Target, FlgD Ig-like domain-containing protein from Candidatus Coatesbacteria (possibly one domain of it): MMRIAFVLLVVMTPLAWANSMPEITGHGFAYPTPWVCGDGELTFRLETIWELPSPIVFVVIDTAGDEVIRVEGGPAGAQSIYGYSFFFEAVWDGRNADGRLVAPGTYICYVEGVSDSAFRFIVTR
Starting binder, a nanobody (VHH) of 120 residues: QVQLQESGGGLVQAGGSLRLSCAASGSLKNALFIDWDRQAPGKQRELVATINGAGETMYADSVKGRFTISRDNAKNTVYLQMNSLKPEDTAVYYCNAFILENGRHVKAYWGQGTQVTVSS

Backbone model:
């Protein structure tokens, strides 16, 4: 079973504790979608029960899996829209890291460090 | 590096059923999305069904109620159950996955496709 009671307790406790810790999760989405590139701004939003340190990072990737941009977001004010405790937003102008407008298509966004936050959104022209 | 291999395609009569499988050579546990796409001759590739890490599913309108995506993480396999097949479902079906690796980088993986042919 264990090498010694003390050592087994130490080994089992960190692994069991780590495996039982709640995942930091959240519900991510964008609006509007579809978004007409260059017609106003696209907003990324995360709603969650977790208080997260600011800034949070929305990561945009294309369907080839290549990173398009990282967009920092912060708290979206004090309003509770769906009864969640915390929500965060970032605004994106549709430009990649080189400053060029992205091509029309489907994109993926997720929030770094937040499980189940990934969503798809559509950019049109 | 993860390799995806589709199987289960073939010839079936309209109204029939097929189950496609997508076997991964590595873990699908951290996949943001696992998709079934299809491409018919002369048409653009289209998303048919998707499942995310939380198990939530979405379907193209053309297949809702007939197709079901599911996953078995213990077997690193994703399935597409196709019922009530129509000739319009004839296409090469592709499995692909967007996997978050090392907590920081997403990588896309694509299978080679499996042919589904639905005869009238």
């Amino acid at each position: 079973m264990m090498r010694i009671a003390f050592v087994l307790l130490v080994v089992m406790t960190p692994l069991a504790w780590a495996n039982s810790m709640p995942e930091i999760t959240g519900h991510g989405f964008a609006y509007p979608t579809p978004w007409v590139c260059g017609d106003g701004e696209l907003t990324f939003r995360l709603e969650t029960i977790w208080e997260l340190p600011s800034p949070i990072v929305f990561v945009v990737i294309d369907t080839a899996g290549d990173e398009v941009i990282r967009v920092e977001g912060g708290p979206a004010g004090a309003q509770s829209i769906y009864g969640y405790s915390f929500f965060f937003e970032a605004v994106w102008d549709g430009r990649n890291a080189d400053g060029r407008l992205v091509a029309p298509g489907t994109y993926i966004c997720y929030v770094e460090g937040v499980s189940d936050s990934a969503f798809r959104f559509i950019v049109t022209r | 590096q993860v390799q995806l291999q589709e199987s289960g395609g073939g010839l079936v009569q309209a109204g029939g059923s097929l189950r496609l499988s997508c076997a991964a050579s590595g873990s699908l546990k951290n996949a943001l999305f696992i998709d079934w796409d299809r491409q018919a001759p002369g048409k653009q590739r289209e998303l048919v069904a998707t499942i995310n890490g939380a198990g939530e599913t979405m379907y193209a309108d053309s297949v809702k109620g007939r197709f079901t995506i599911s996953r078995d993480n213990a077997k690193n396999t994703v399935y597409l159950q196709m019922n009530s097949l129509k000739p319009e479902d004839t296409a090469v079906y592709y499995c692909n996955a967007f996997i978050l690796e090392n907590g920081r980088h997403v990588k896309a993986y694509w299978g080679q496709g499996t042919q589904v042919t639905v005869s009238s």

Both chains are numbered sequentially as shown, so the nanobody numbers follow no antibody scheme. All structures and binding effects described here are computed predictions; none has been measured.

The starting nanobody meets a target surface that mixes nonpolar and charged groups. In its CDR1, Leu32 packs against target Tyr110 and Ala118, Phe33 covers target Ile108, Ala118, Phe119 and Arg120, and Asp35 forms a salt bridge with target Arg120. In CDR2, Thr50 hydrogen-bonds to the same arginine and Ala54 rests on target Asp116. In CDR3, Phe98 packs on target Thr63 and Ile108, Leu100 on target Tyr110, and Val106 on target Ile61 and Tyr110, while the backbone of Arg104 hydrogen-bonds to target Arg70 and Tyr110. This design is the first baseline.

The first step is F33E + A54R. It replaces the CDR1 phenylalanine that covers target Ile108, Ala118, Phe119 and Arg120, and the small CDR2 alanine that sits against target Asp116. The pair is predicted to impair binding severely, and the baseline stays as it was. The model gives no reliable placement for either new side chain. A likely factor is the charge of Glu33, which suits the nonpolar part of this patch poorly.

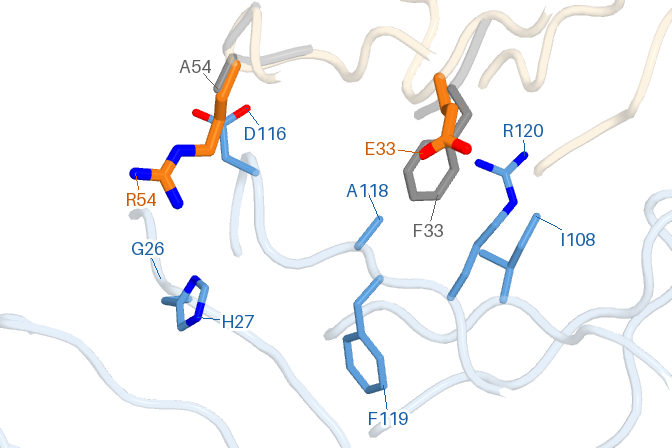
Close-up of F33E + A54R laid onto the earlier design's pose, with the old side chains gray, the new ones orange and target residues including Ile108, Asp116, Ala118 and Arg120 blue. In every panel, a dashed line is a polar contact in that particular model; only those that persist from model to model count as bonds in the text.

The next step is T50G + F98Y. Thr50 in CDR2 hydrogen-bonds to target Arg120, and Phe98 in CDR3 packs on target Thr63 and Ile108. Predicted binding is improved, so Gly50 and Tyr98 enter the baseline. Gly50 has no lasting contact with the target. Tyr98 keeps the packing, extends it to target Gly65, and adds a side-chain hydrogen bond to the backbone of target Thr63. Elsewhere, binder Leu47 now packs on target Arg120, Asn52 hydrogen-bonds to the backbone of target Ala118, and Glu56 to target His27; the Arg104 backbone loses its bond to target Tyr110. The tyrosine hydroxyl, which phenylalanine lacks, probably helps, though the two substitutions are not separated.

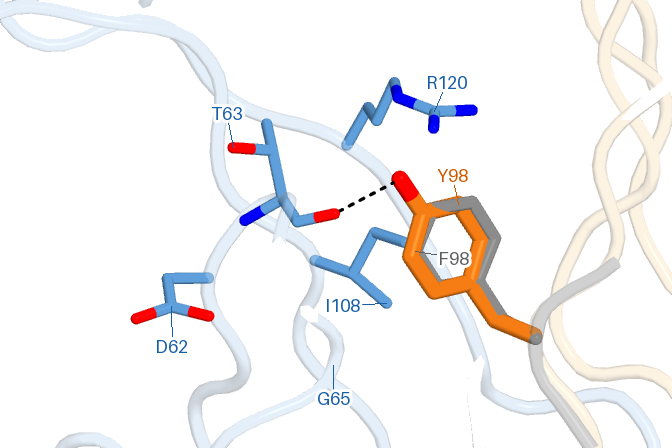
Close-up of F98Y, with target residues Asp62, Thr63, Gly65, Ile108 and Arg120.

Step three is L32V + Y98M. Leu32 packs on target Tyr110 and Ala118; Tyr98 makes the Thr63 hydrogen bond and packs on target Thr63, Gly65 and Ile108. The variant is expected to be a much weaker binder, and the baseline is kept. Neither new residue has a dependable modelled position. Methionine has neither the aromatic ring nor the hydroxyl of tyrosine, which may account for part of the loss.

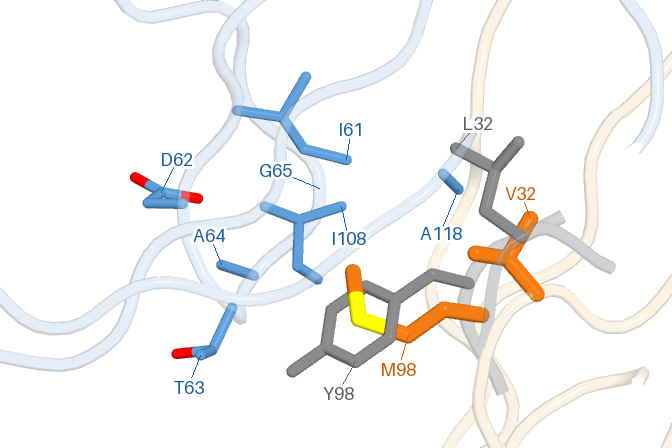
Close-up of Y98M + L32V, with target residues including Ile61, Thr63, Gly65, Ile108 and Ala118.

In D35S + V106D, the first substitution removes the CDR1 aspartate that forms a salt bridge with target Arg120. The second changes a CDR3 valine packed on target Ile61 and Tyr110. Predicted binding is greatly reduced, and neither change is carried forward. The interface around both positions can no longer be modelled with confidence. Serine has no charge with which to keep the salt bridge, a plausible contributor to the drop.

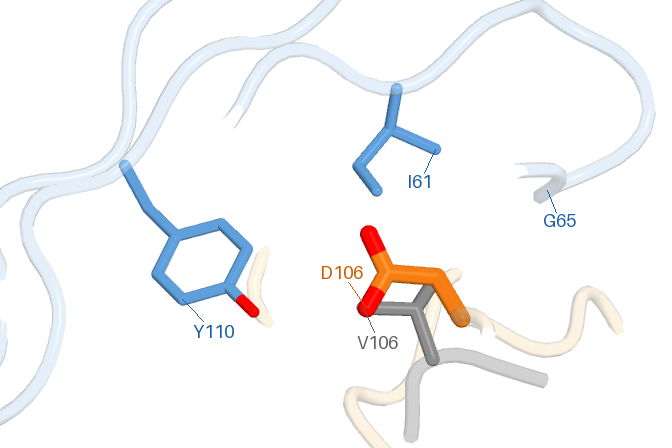
Close-up of V106D laid onto the earlier design's pose, with target residues Ile61, Gly65 and Tyr110.

F33A + Y98F comes next. Phe33 still covers target Ile108, Ala118, Phe119 and Arg120, and Tyr98 still combines its packing with the Thr63 hydrogen bond. This step is predicted to impair binding by a wide margin, leaving the baseline unchanged. The new contacts cannot be assigned reliably. Alanine is probably too small to replace the nonpolar surface that phenylalanine offers, while Phe98 lacks the hydroxyl; how much each matters is unresolved.

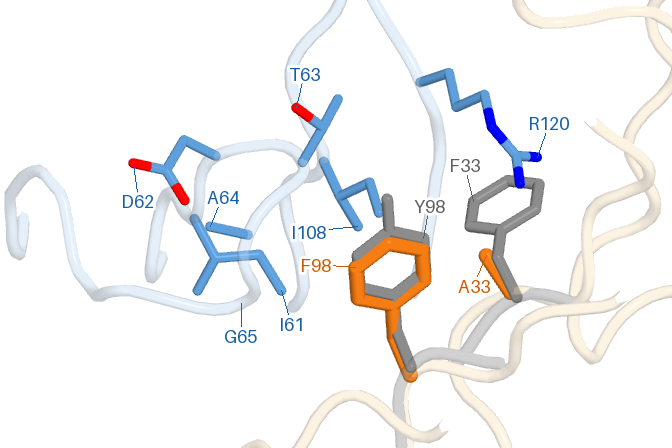
Close-up of Y98F + F33A, with target residues including Thr63, Gly65, Ile108 and Arg120.

The following step, L32M + A54L, exchanges two nonpolar residues for other nonpolar ones. Leu32 packs on target Tyr110 and Ala118, and Ala54 on target Asp116. The result is expected to be a far weaker binder, so Leu32 and Ala54 remain. Yet Met32 keeps both of its predecessor's contacts, and Leu54 touches target His27 as well as Asp116. Asn52 does lose its bond to the backbone of target Ala118, and Tyr98 its packing on target Gly65, while Arg104 regains its backbone bond to target Tyr110 but lies near the like charge of target Arg70. These shifts do not clearly explain so large a drop.

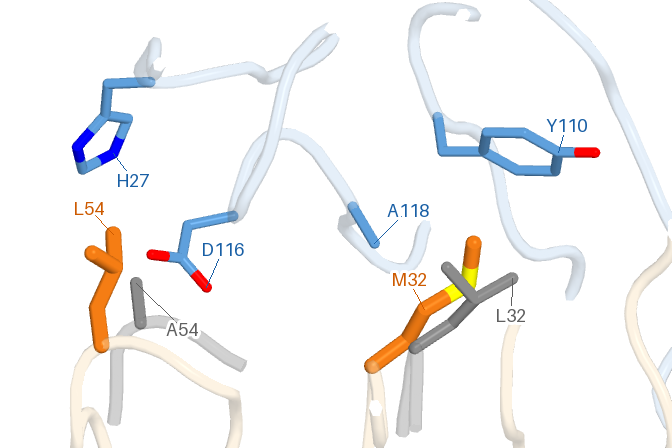
Close-up of L32M + A54L, with target residues His27, Tyr110, Asp116 and Ala118.

F33L + G50Q pairs a smaller nonpolar side chain in CDR1 with a longer polar one in CDR2. Phe33 has the four contacts already described; Gly50 has no steady one. Binding is predicted to be impaired severely, and the baseline does not move. Leu33 still packs on target Ile108 and Ala118 but no longer on Phe119 or Arg120, and Gln50 packs on target Arg120. Tyr98 loses target Gly65, and binder Trp110 loses target Ala64. The greater size of Gln50 may be hard to fit here, but the contacts leave the matter open.

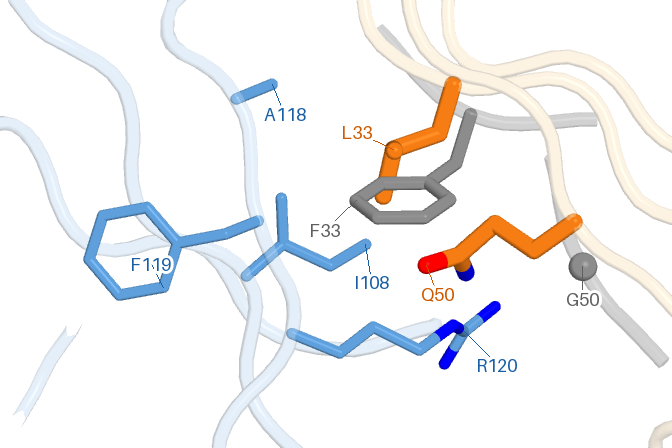
Close-up of F33L + G50Q, with target residues Ile108, Ala118, Phe119 and Arg120.

With L32I + G50S, Leu32 starts from its packing on target Tyr110 and Ala118, and Gly50 from no steady contact. Predicted binding is improved, and the baseline now carries Ile32 and Ser50 alongside Tyr98. Ile32 packs on target Ala118 alone, while Ser50 hydrogen-bonds to target Arg120. The backbone of Arg104 bonds to target Arg70 and Tyr110, although its charge sits near that of Arg70. The Asn52 bond to Ala118 and the Glu56 bond to His27 disappear. The small, polar Ser50 may help by engaging Arg120, but the pair cannot be divided.

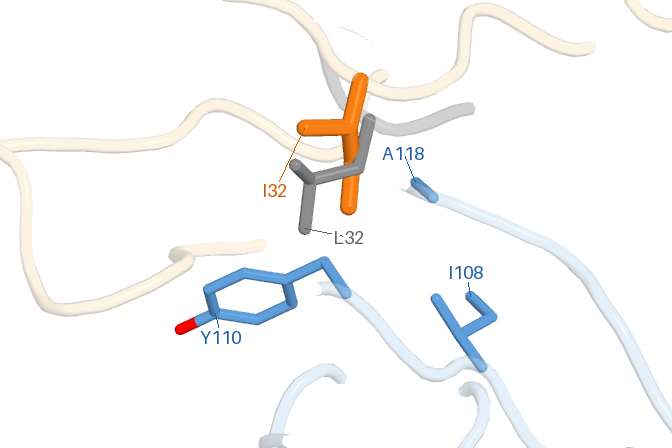
Close-up of L32I, with target residues Ile108, Tyr110 and Ala118.

Y98F + H105R changes two CDR3 positions. Tyr98 hydrogen-bonds to the backbone of target Thr63 and packs on Thr63 and Ile108; His105 makes only slight contact with target Glu67, Arg70 and Tyr110. The variant is expected to be a much weaker binder, and the baseline holds. Phe98 packs on target Thr63, Gly65 and Ile108 but has no hydrogen bond, and Arg105 grazes only Tyr110. Loss of the hydroxyl is a reasonable partial explanation; the share owed to Arg105 is unknown.

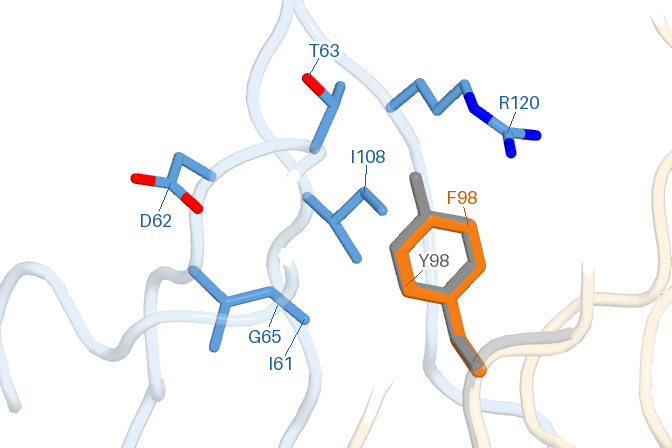
Close-up of Y98F, with target residues including Ile61, Thr63, Gly65, Ile108 and Arg120.

D35Q + H105Q returns to the aspartate paired with target Arg120 and to the same peripheral histidine. Predicted binding is reduced sharply, so both original residues stay. No trustworthy contacts can be given for the two glutamines. Gln35 is polar but uncharged, so it cannot maintain the salt bridge, which probably matters.

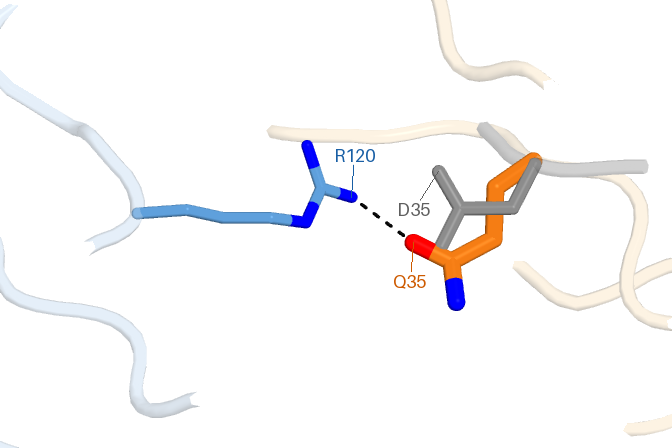
Close-up of D35Q, with target residue Arg120.

In S50P + Y98D, Ser50 starts with its hydrogen bond to target Arg120, and Tyr98 with its Thr63 bond and its packing on Thr63 and Ile108. The combination is predicted to impair binding strongly and is not adopted. Neither replacement settles into a credible modelled contact. Asp98 gives up the aromatic surface, and Pro50 the hydroxyl; either loss could contribute.

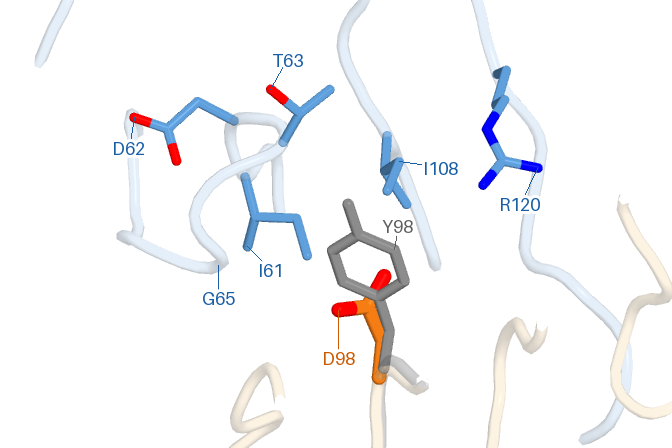
Close-up of Y98D laid onto the earlier design's pose, with target residues including Ile61, Thr63, Gly65, Ile108 and Arg120.

F33D + R104K alters the phenylalanine over target Ile108, Ala118, Phe119 and Arg120, together with a CDR3 arginine. Arg104 bonds through its backbone to target Arg70 and Tyr110, and also packs on and forms a salt bridge with target Glu112. Binding is expected to be far weaker, and the baseline remains in place. The model does not fix a position for either new residue with confidence. Lysine preserves the positive charge, whereas Asp33 swaps a large nonpolar group for a small charged one, a likely source of trouble.

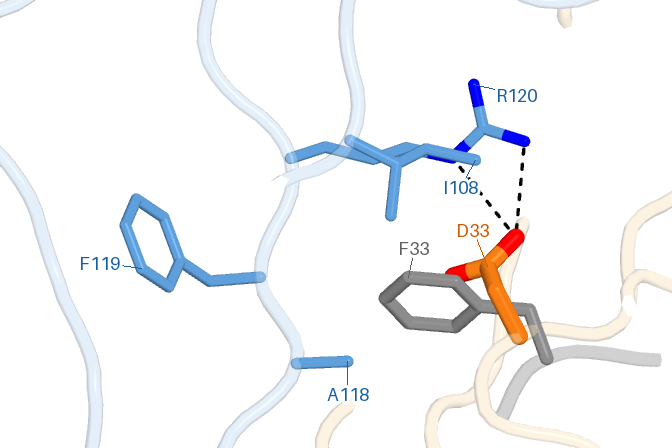
Close-up of F33D, with target residues Ile108, Ala118, Phe119 and Arg120.

F33L + A108R joins the leucine seen earlier to a new CDR3 arginine. Phe33 has its usual four contacts, while Ala108 only just reaches target Ala64 and Gly65. The pair is predicted to improve binding, so Leu33 and Arg108 join the baseline. The binder shifts on the target. Leu33 packs on target Ile108 and Ala118, and the Arg108 side chain hydrogen-bonds to the backbone of target Thr63, despite lying near the like charge of Arg120. Ile32 regains target Tyr110, Asn52 again bonds to the Ala118 backbone, and Gly53 forms a backbone-to-backbone bond with target Asp116. The Arg104 backbone bonds and the Trp110 packing on Ala64 are lost. The long polar arginine may pay for itself through its new bond, but the shift and the pairing prevent a firm assignment.

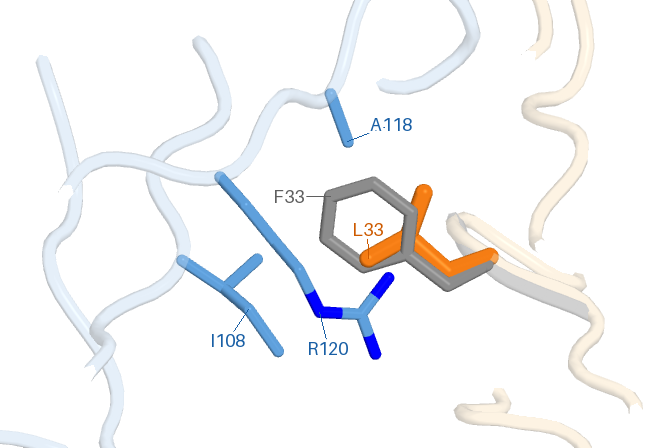
Close-up of F33L, with the old binder laid onto the new pose and target residues Ile108, Ala118 and Arg120.

N52M + R108F replaces two residues whose side chains hydrogen-bond to target backbone: Asn52 to Ala118, and Arg108 to Thr63. Predicted binding is greatly reduced, and the baseline is retained. The altered contacts are not modelled reliably. Neither methionine nor phenylalanine can readily replace such a hydrogen bond, which offers a simple possible reason.

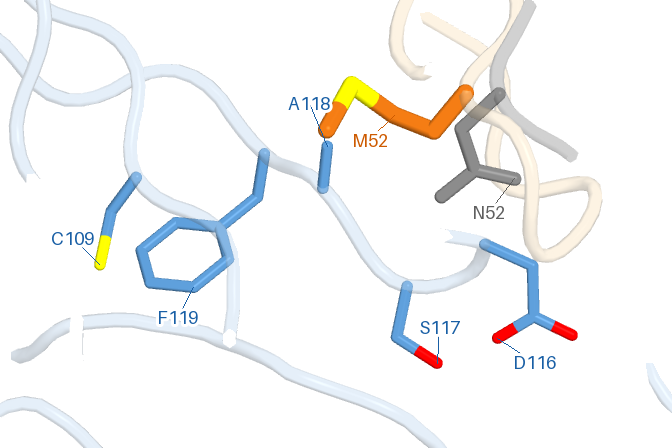
Close-up of N52M laid onto the earlier design's pose, with target residues Cys109, Asp116, Ser117, Ala118 and Phe119.

S50F + G55D acts within CDR2, on the serine bonded to target Arg120 and on a glycine without steady contact. It is predicted to impair binding severely, so Ser50 and Gly55 stay. Phe50 packs on Arg120 instead of hydrogen-bonding to it, and Asp55 gains no steady contact. Tyr98 acquires a bond to Arg120, but Met58 loses its packing there, and the backbone bonds from Gly53 and Ala54 to target Asp116 vanish. The bulk of Phe50 may disturb this loop, though Asp55 could also be involved.

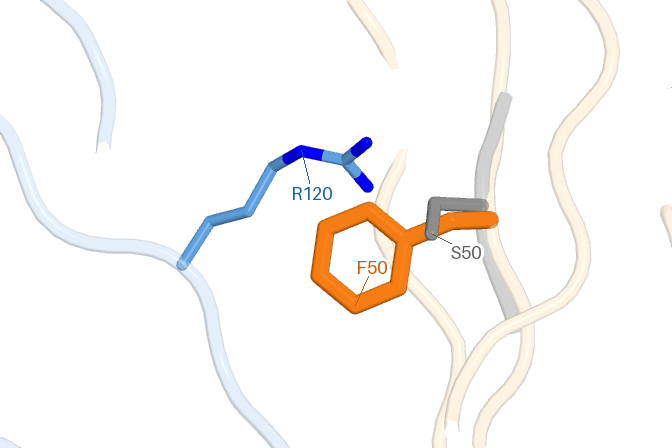
Close-up of S50F, with target residue Arg120.

I32L + L33V reshapes the nonpolar part of CDR1. Ile32 packs on target Tyr110, Ser115 and Ala118, and Leu33 on target Ile108 and Ala118. The variant is expected to be a weaker binder, by a clear but less drastic margin, and the baseline is kept. Leu32 now touches target Ile108, Tyr110 and Ala118, and Val33 touches Ile108 and Arg120. The binder shifts, and the Gly53 and Ala54 backbone bonds to Asp116 are lost. The smaller Val33 may cover the nonpolar patch less well, but the shift clouds that reading.

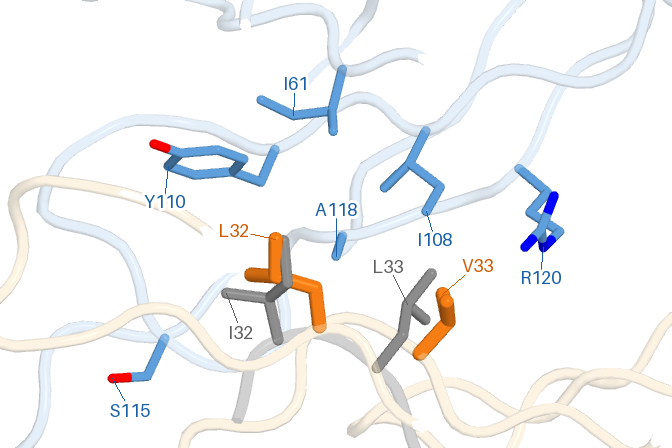
Close-up of I32L + L33V, with target residues including Ile108, Tyr110, Ser115, Ala118 and Arg120.

The best design overall is therefore the baseline that includes Leu33 and Arg108. It differs from the start by L32I + F33L + T50S + F98Y + A108R and is predicted to bind far more strongly, with a confidently modelled interface.

Final binder: QVQLQESGGGLVQAGGSLRLSCAASGSLKNAILIDWDRQAPGKQRELVASINGAGETMYADSVKGRFTISRDNAKNTVYLQMNSLKPEDTAVYYCNAYILENGRHVKRYWGQGTQVTVSS

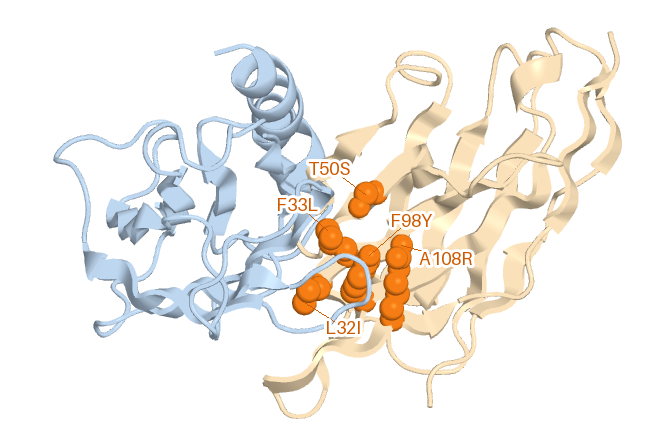
The whole final complex, with the target pale blue, the binder pale orange and the side chains that differ from the start shown as orange spheres.

For this target, the predictions favor a nonpolar CDR1 edge beside a charged anchor. Position 33 calls for a sizeable nonpolar side chain: phenylalanine and leucine both appear in baselines, while the steps with acidic residues, alanine or valine all fare worse. Isoleucine at 32 belongs to the best design, but its own value is not isolated. Asp35 is best kept opposite target Arg120, since both steps that remove its charge are predicted to do much worse.

In CDR2, position 50 favors something small. Serine also hydrogen-bonds to Arg120, whereas glutamine, proline and phenylalanine all occur in failing pairs. Ala54 is best left small beside target Asp116, though the evidence again comes from pairs. Asn52 can bond to the Ala118 backbone, but one improved step lacks that contact, so it looks useful rather than essential.

In CDR3, Tyr98 offers both an aromatic face and a hydrogen bond to target Thr63, and no replacement tried for it is predicted to help. Val106 suits the nonpolar contact with target Ile61 and Tyr110, where an acidic residue is a poor prospect. Arg108 is worth keeping for its bond to Thr63, despite the nearby Arg120. Because every step changes two positions, these preferences are best treated as guides for single-substitution tests.